# Mutating a minibinder against the iron transporter FeoA

Target, FeoA from Nostocales: MFEPFSVSGCSLSLLQPGEQGIIAFYQTQDQKILDQIHSAGIKIGTCITLEQRLPVLQIKVAGESLSLSQKVAQTIYVRIVDN

Starting minibinder: PYGLSEEEFRSIIRGVADSFVADPQKLEELREEVKNSPILRDMYINFKFILRMLKEAKDKDYREIALKQMVDAAANNKEFYEIIKRIANQ

Predicted starting complex, target first:
């Protein structure tokens, strides 16, 4: 159960390879970025794993690898999963 | 933010970050001070990852991403800003 208002996120860009997070919020009002996030199948509550930061940021979502631009990745905040 | 230009505020935050990177005990002091506030504790957790990126990233762009996030966090919570500033100056 997530607390309704006090989820402080770490940007997806701050994770190291192998670390997991649960998508908590997006720090953007740019509808083009939001559309890209949603069309990629990323939504609040999705669990992701960072695969690599360079040369391109890649995450794993539901067993599928996905590449994200830095512009998009910087807007995505996750709650850290300590396991 | 807080009556400061963006340039002034960023300079203060960079100094705070440098102080925390240089003295690991400051991060522990921050943890203890905020442990009973859910909001501040969550901000401390994020701050830990910011500091790790600042210390470890080889890529300049990732260090700048981390610094920007610290600036944004401090701009959006005055209590947290005042705490990290105070601890940094010890």
């Amino acid at each position: 159960m997530f607390e309704p208002f006090s989820v402080s996120g770490c940007s997806l860009s701050l994770l190291q390879p192998g670390e997991q997070g649960i998508i908590a919020f997006y720090q953007t009002q740019d509808q083009k970025i939001l559309d890209q996030i949603h069309s990629a199948g990323i939504k609040i509550g999705t669990c992701i794993t960072l695969e690599q930061r360079l040369p391109v940021l890649q995450i794993k979502v539901a067993g599928e690898s996905l590449s994200l631009s830095q512009k998009v990745a910087q807007t995505i905040y996750v709650r850290i999963v300590d396991n | 933010p807080y009556g400061l230009s963006e340039e002034e505020f960023r300079s203060i935050i960079r100094g705070v970050a440098d102080s925390f990177v240089a003295d690991p005990q400051k991060l522990e002091e921050l943890r203890e001070e905020v442990k009973n506030s859910p909001i501040l504790r969550d901000m401390y957790i994020n701050f830990k990852f910011i500091l790790r990126m600042l210390k470890e990233a080889k890529d300049k762009d990732y260090r700048e991403i981390a610094l920007k996030q610290m600036v944004d966090a401090a701009a959006n919570n005055k209590e947290f800003y005042e705490i990290i500033k105070r601890i940094a100056n010890q």

All structures and binding outcomes described here were computed, not measured.

## M43F

The first variant replaced M43 in binder helix 3, which only grazed target S8, with phenylalanine. The predicted call on M43F: far better, so it was kept.

The pose shifted, F43 settled against target F5, and binder D42 picked up target V7. An aromatic ring probably gave this target loop a broader, more rigid surface than methionine had.

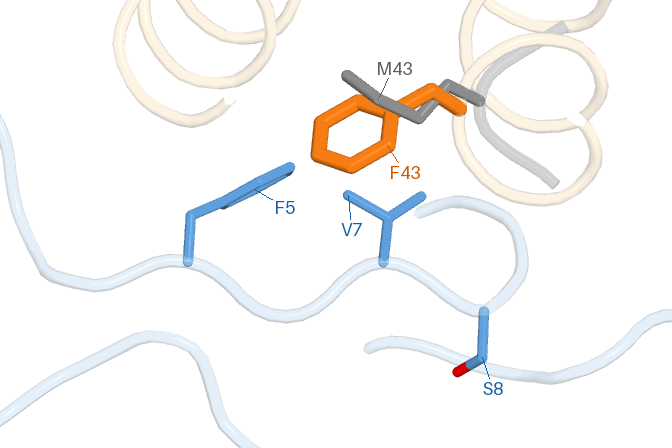
M43F beside target F5, V7 and S8, with the old side chain gray, the new one orange and target residues blue. These views use one predicted model apiece and draw its polar contacts as dashes; the discussion ignores those that don't recur across predictions.

## I65E

Binder I65, in helix 4, lay against target Q74. Introducing I65E was predicted to lower binding sharply, and the variant was dropped.

The binder could no longer be placed with confidence, leaving no new contacts to interpret. In this background, trading hydrophobic packing for a charge may have cost more than the surrounding interface could make up.

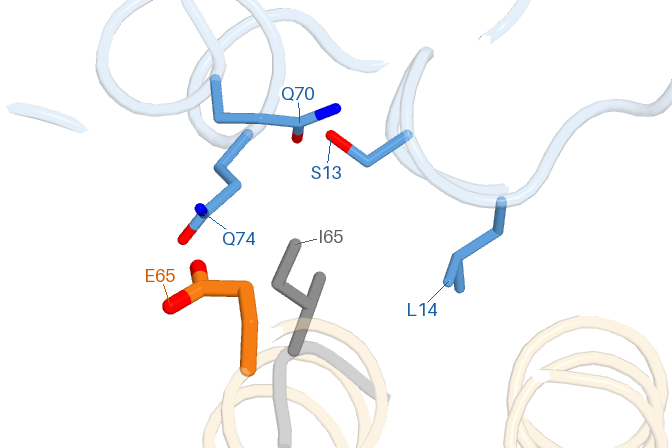
I65E, laid onto the earlier design's pose, near target S13, L14, Q70 and Q74.

## Q69S and D72V

In binder helix 4, Q69 hydrogen-bonded to target S11 and touched L14, while D72 only brushed target M1 and F2. The predicted affinity flag for Q69S with D72V went up, and both were carried forward.

In a shifted pose, S69 met target C10 and hydrogen-bonded to the S11 backbone, and V72 nestled against target F25, Q27 and Y77. Binder F43 moved from target F5 to S6 and S8, binder I45 gained target I80, and binder D42 left target V7 and S8. Valine plausibly suited the aromatic patch better than a carboxylate, and serine may have allowed a closer approach, but neither was tested alone.

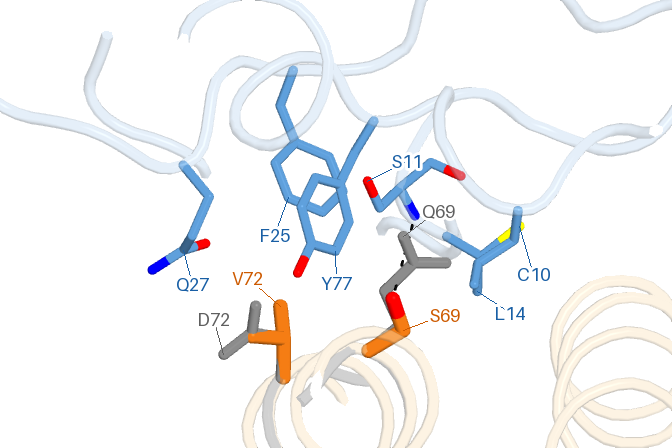
Q69S and D72V, with the old binder laid onto the new pose, near target C10, S11, L14, F25, Q27 and Y77.

## I65E and A73L

Binder I65 now rested on target S13, L14 and Q74, while A73, further along helix 4, had no steady partner. In the presence of I65E and A73L, modelled binding appeared enhanced, and this became the best design so far.

E65 stayed against target L14 and Q74, and L73 reached target S8. Binder D42 gained target R79, and new hydrogen bonds joined binder S69 to target Y77 and the binder N76 backbone to target S6. Since I65E alone had fared badly, either the added leucine packing or the pose inherited from Q69S and D72V may have made glutamate acceptable.

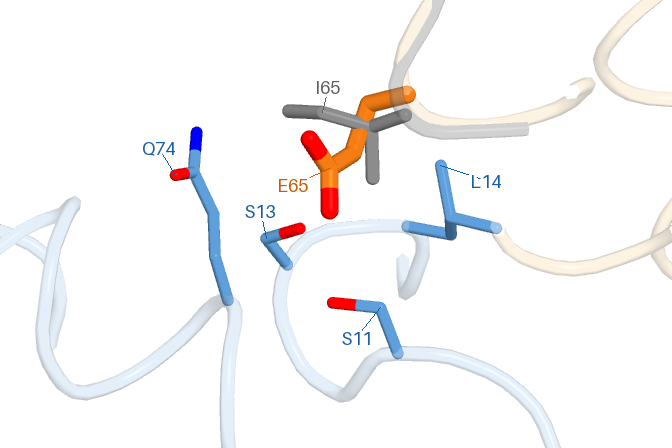
I65E beside target S11, S13, L14 and Q74.

## N46Q and N76G

Binder N46, in helix 3, sat against target S8, R79 and I80, hydrogen-bonding to S8 and the I80 backbone. Binder N76, in helix 4, bonded to target S6 and the V7 backbone. Relative to the best design so far, N46Q with N76G made the predicted interaction weaker, so neither was kept.

Q46 held on to target R79 and I80 but lost S8, G76 hardly reached the target, and binder S69 lost its bond to target Y77. A looser hold on the target's S6–S8 loop was a likely cause, and either mutation could have contributed.

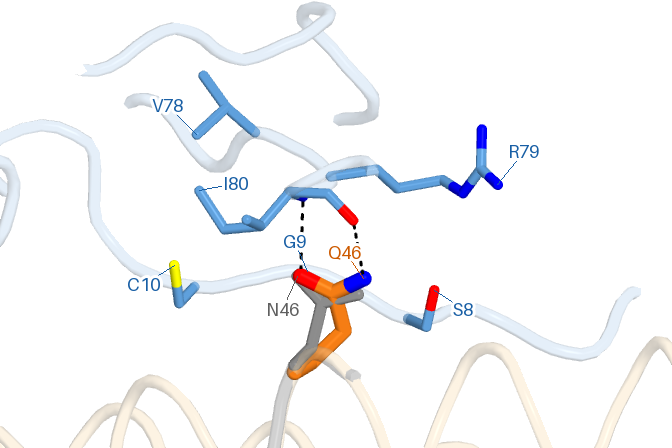
N46Q among target S8, G9, C10, V78, R79 and I80.

## S5T

Binder S5 sat in a loop with no lasting target contact. The computed call on S5T: no real difference, and serine stayed.

T5 found no partner either. The hydrogen bond from binder S69 to target Y77 disappeared here too, which suggested that it mattered little.

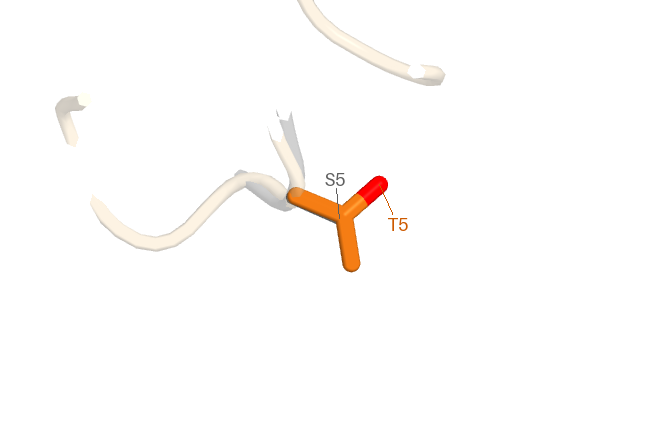
S5T, with no target residue close enough to be drawn.

## N46Q and N77Y

Binder N46 bridged target S8 and I80, and the binder's loop residue N77 hydrogen-bonded to target S6. Introducing N46Q and N77Y was predicted to leave binding about intact, and the pair was not adopted.

Q46 kept the bond to the target I80 backbone but exchanged S8 for G9, while Y77 had no steady contact. Binder I39 gained target P4 and F5, and binder D42 moved from target R79 to F5. That packing may have offset the losses, which included binder F43 leaving target S6 and binder L73 leaving target S8.

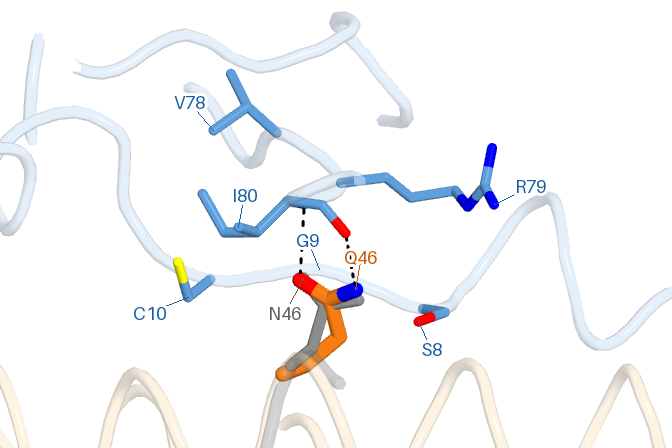
N46Q between target S8–C10 and V78–I80.

## F43T, N46L and E65Q

Binder F43 covered target S6, V7 and S8, N46 bonded to target S8 and I80, and E65 leaned on target L14 and Q74. For F43T, N46L and E65Q together, predicted affinity was flagged far down, and the variant was discarded.

T43 only skimmed target S8, L46 fitted against target S8–C10, R79 and I80 without hydrogen bonds, and Q65 retained only target Q74. Binder D42 and I45 also let go of target R79 and I80, respectively. Losing both the ring and the amide's bonds probably hurt, though the effects could not be separated.

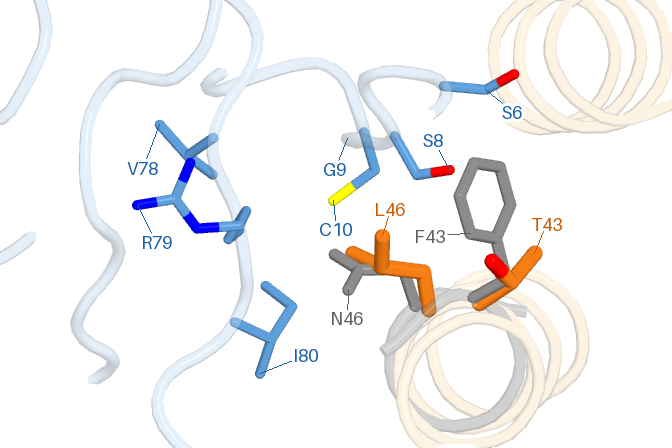
N46L and F43T near target S6, S8–C10 and V78–I80.

## I45S, N46Q and V72I

Binder I45, in helix 3, touched target I80 and D82, its neighbor N46 bonded to target S8 and I80, and V72 sat on target F25, Q27 and Y77. With I45S, N46Q and V72I present, modelled binding appeared diminished, and none was retained.

S45 lost steady contact, Q46 lost the hydrogen bond to target S8, and binder N76 lost its bond to target S6. I72 kept valine's partners, so the missing hydrophobic packing at 45 and the lost bonds were the likelier explanations.

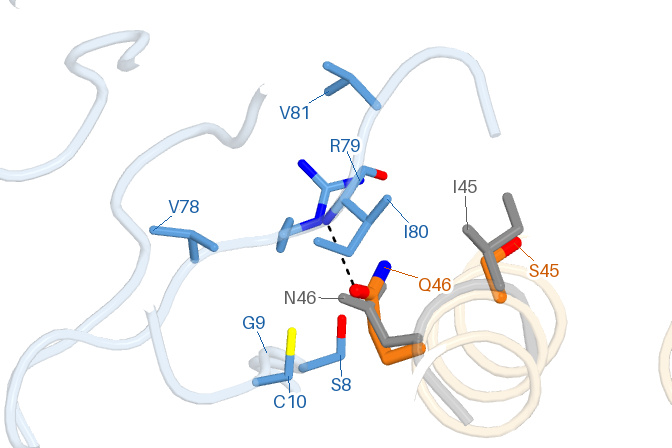
N46Q and I45S near target S8–C10 and V78–V81.

## E65S and N76L

Binder E65 lay along target L14 and Q74, and N76 hydrogen-bonded to target S6 and V7. Compared with the best design so far, E65S plus N76L made the predicted interaction much weaker, and both were dropped.

S65 scarcely reached target L14, and L76 gave up the loop bonds for contact with target F25. Serine was probably too short for its site, and a leucine side chain cannot hydrogen-bond to a backbone. Either could have driven the decline.

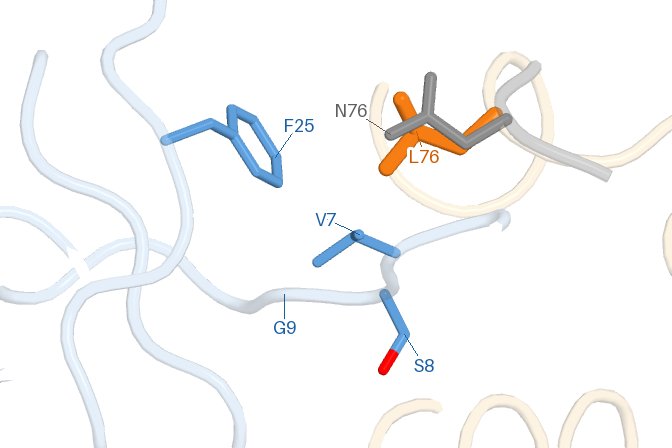
N76L beside target V7, S8, G9 and F25.

## D18E

Binder D18, in helix 1, had no regular contact with the target. The predicted call on D18E: essentially no difference, so the variant was set aside.

E18 also stayed clear of the target, and keeping the same charge away from the interface presumably changed little.

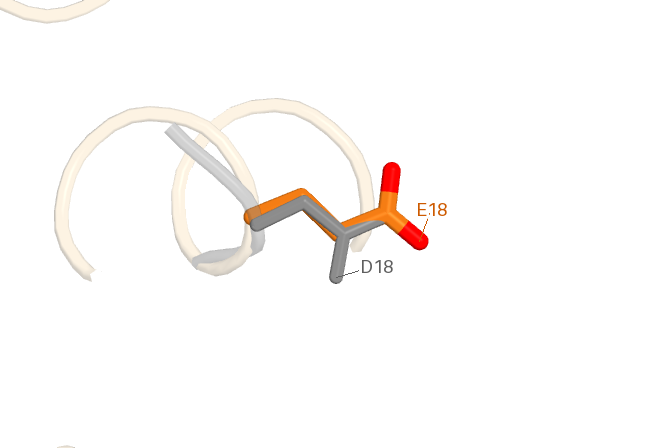
D18E, with no target residue near enough to show.

## V72F

Binder V72 occupied the patch formed by target F25, Q27 and Y77. Introducing V72F was predicted to lower binding substantially, so valine stayed.

F72 still touched target Q27 and Y77 but lost F25. The ring was probably too bulky to sit where a compact, branched side chain had fitted, even with aromatic neighbors.

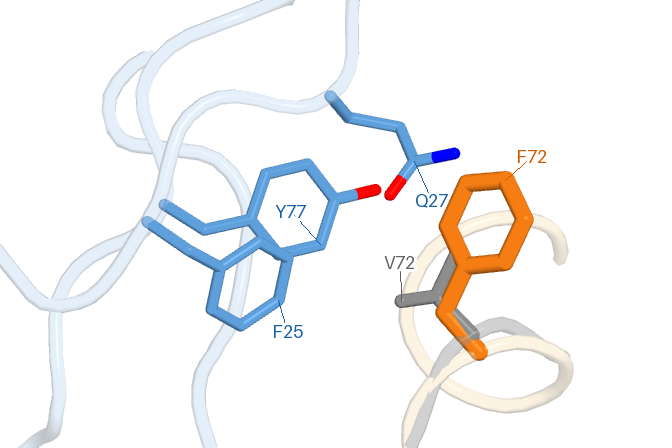
V72F against target F25, Q27 and Y77.

## F49L and E65A

Binder F49, in helix 3, spanned target C10, L14, L15, E19 and I80, while E65 touched target L14 and Q74. The predicted affinity flag for F49L with E65A fell steeply, and the pair was rejected.

No reliable pose emerged. Both mutations shrank side chains around target L14, which may have hollowed out the middle of the interface.

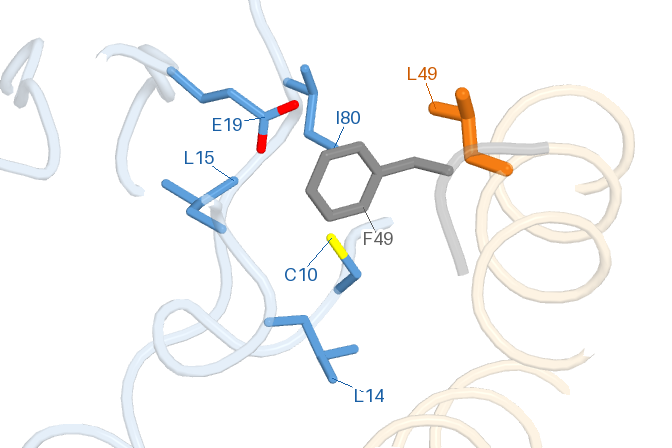
F49L among target C10, L14, L15, E19 and I80.

## I45K and V72T

Binder I45 contacted target I80 and D82, and V72 contacted target F25, Q27 and Y77. In the presence of I45K and V72T, computed binding appeared greatly diminished, and neither went forward.

K45 touched only target D82, without a salt bridge, and T72 lost target Q27. Packing of binder D42 on target R79 and binder N46 on target S8 also went. Each mutation put a polar group at a site that seemed to prefer hydrocarbon, although their shares of the damage were unknown.

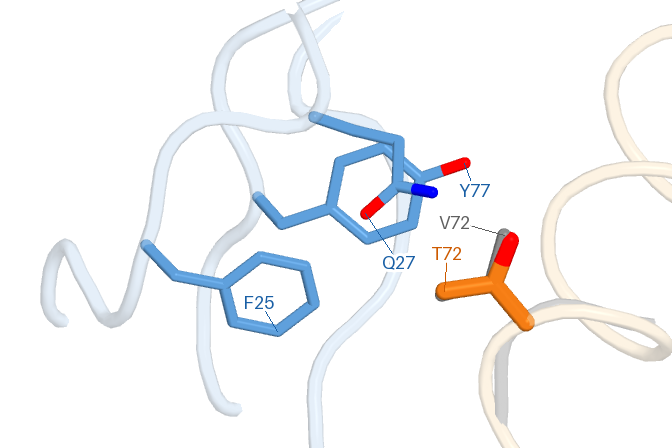
V72T beside target F25, Q27 and Y77.

## N46V and V72N

Binder N46 hydrogen-bonded to target S8 and I80, while V72 rested on the target's F25 and Y77 patch. Relative to the best design so far, N46V with V72N made the predicted interaction far weaker, and the variant was abandoned.

Its placement was too uncertain to read contacts from. A plausible reading was a double mismatch, with a nonpolar residue at a hydrogen-bonding site and an amide on a largely hydrophobic one.

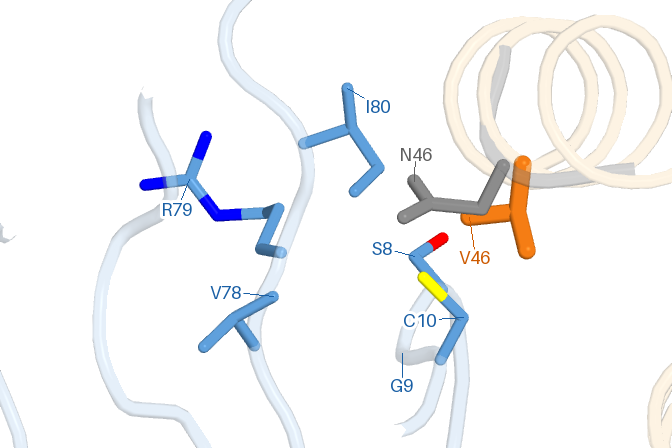
N46V near target S8–C10 and V78–I80.

## N46S, R52A and Y62I

Binder N46 linked target S8 and I80, and R52, also in helix 3, formed a salt bridge with target E19. Binder Y62, in helix 4, touched target L14 and R53 and hydrogen-bonded to Q16 and the L14 backbone. The predicted call on N46S, R52A and Y62I: far worse, and none was kept.

There was no trustworthy pose. Stripping polar anchors from several places at once probably explained this, but no single mutation could be blamed.

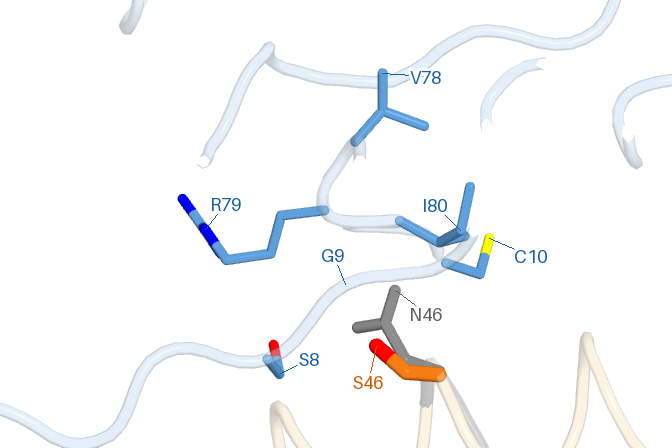
N46S, laid onto the earlier design's pose, near target S8–C10 and V78–I80.

## D18E, M53K and K58E

Binder M53, in helix 3, made only glancing contact with target L14 and Q16. Binder D18 and the loop residue K58 had no steady partners. Introducing D18E, M53K and K58E was predicted to raise binding, and all three were carried forward.

K53 formed a salt bridge with target E19, while E18 and E58 stayed off the target. Binder F49 lost target L14, and binder S69 lost its bond to target Y77. D18E alone had been neutral, so the salt bridge was the likeliest source of the gain, though K58E could have helped indirectly.

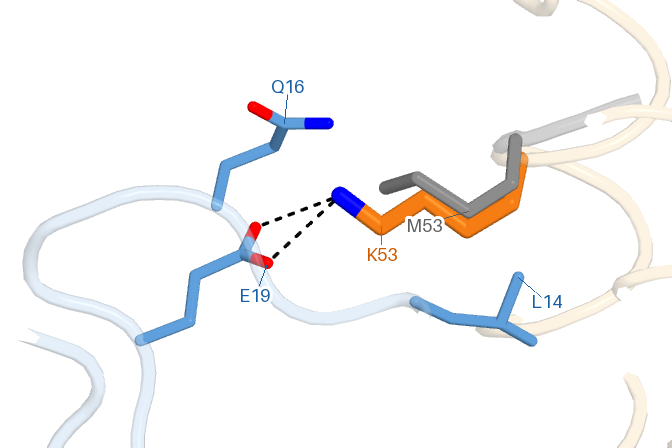
M53K beside target L14, Q16 and E19.

## N46F, E65Q and A66V

Binder N46 still bonded to target S8 and I80. E65 now hydrogen-bonded to target S11 as well as touching L14 and Q74, and binder A66 lay against target L14. For N46F, E65Q and A66V, predicted affinity was flagged sharply down, and the variant was dropped.

The model gave no dependable pose. Larger side chains at 46 and 66 may have crowded the interface, and phenylalanine could not have replaced asparagine's hydrogen bonds.

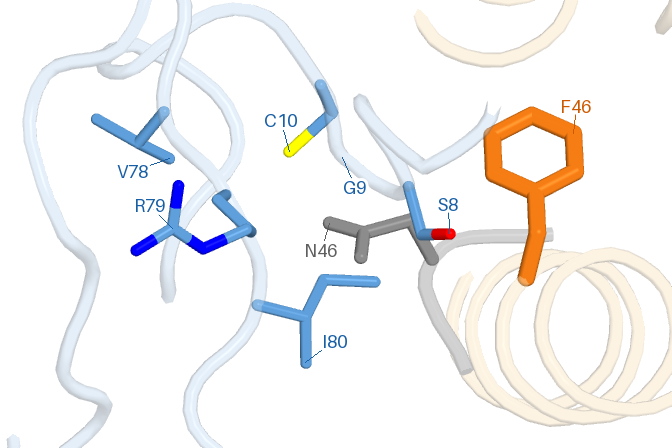
N46F among target S8–C10 and V78–I80.

## What the predictions favored against FeoA

The best design overall carried D18E, M43F, M53K, K58E, I65E, Q69S, D72V and A73L. It had a confidently modelled interface and was predicted to bind far better than the start.

Its sequence: PYGLSEEEFRSIIRGVAESFVADPQKLEELREEVKNSPILRDFYINFKFILRKLKEAEDKDYREEALKSMVVLAANNKEFYEIIKRIANQ

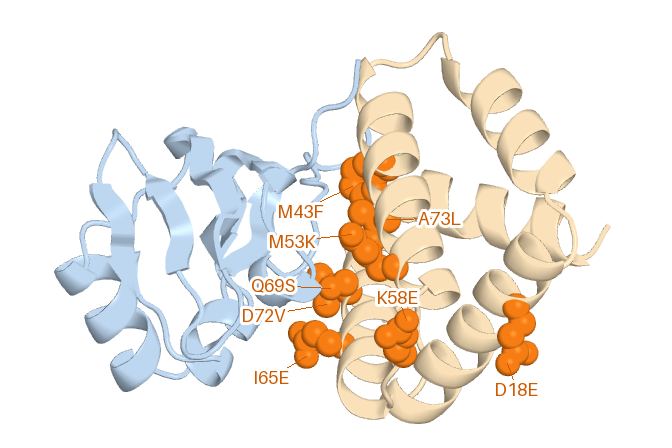
The whole final complex, with the target pale blue, the binder pale orange and side chains that differ from the start as orange spheres.

Binder helices 3 and 4 carried the interface. For packing, the predictions favored phenylalanine at 43 against target S6–S8 and a compact hydrophobic residue at 72 against target F25, Q27 and Y77, both supported by single mutations. Combined mutations also pointed to binder F49 over target C10, L15 and I80, binder I45 on target I80, and binder L73 on target S8.

Among polar residues, the favored design had asparagine at 46 bridging target S8 and the I80 backbone, asparagine at 76 on the target V7 backbone, and a small serine at 69 on the target S11 backbone. Binder Y62 bonded to target L14 and Q16, positive charges at binder 52 and 53 paired with target E19, and binder D42 paired with target R79. Glutamate at 65, beside target S11, L14 and Q74, was favored only once helix 4 had changed around it.

The predictions argued against a bulky ring at 72. With less certainty, because the mutations came in groups, they also disfavored polar residues at 45 and 72, smaller side chains at 43, 49 and 65, and loss of the amide at 46 or 76. Conservative changes away from the interface, at 5 and 18, made little predicted difference on their own.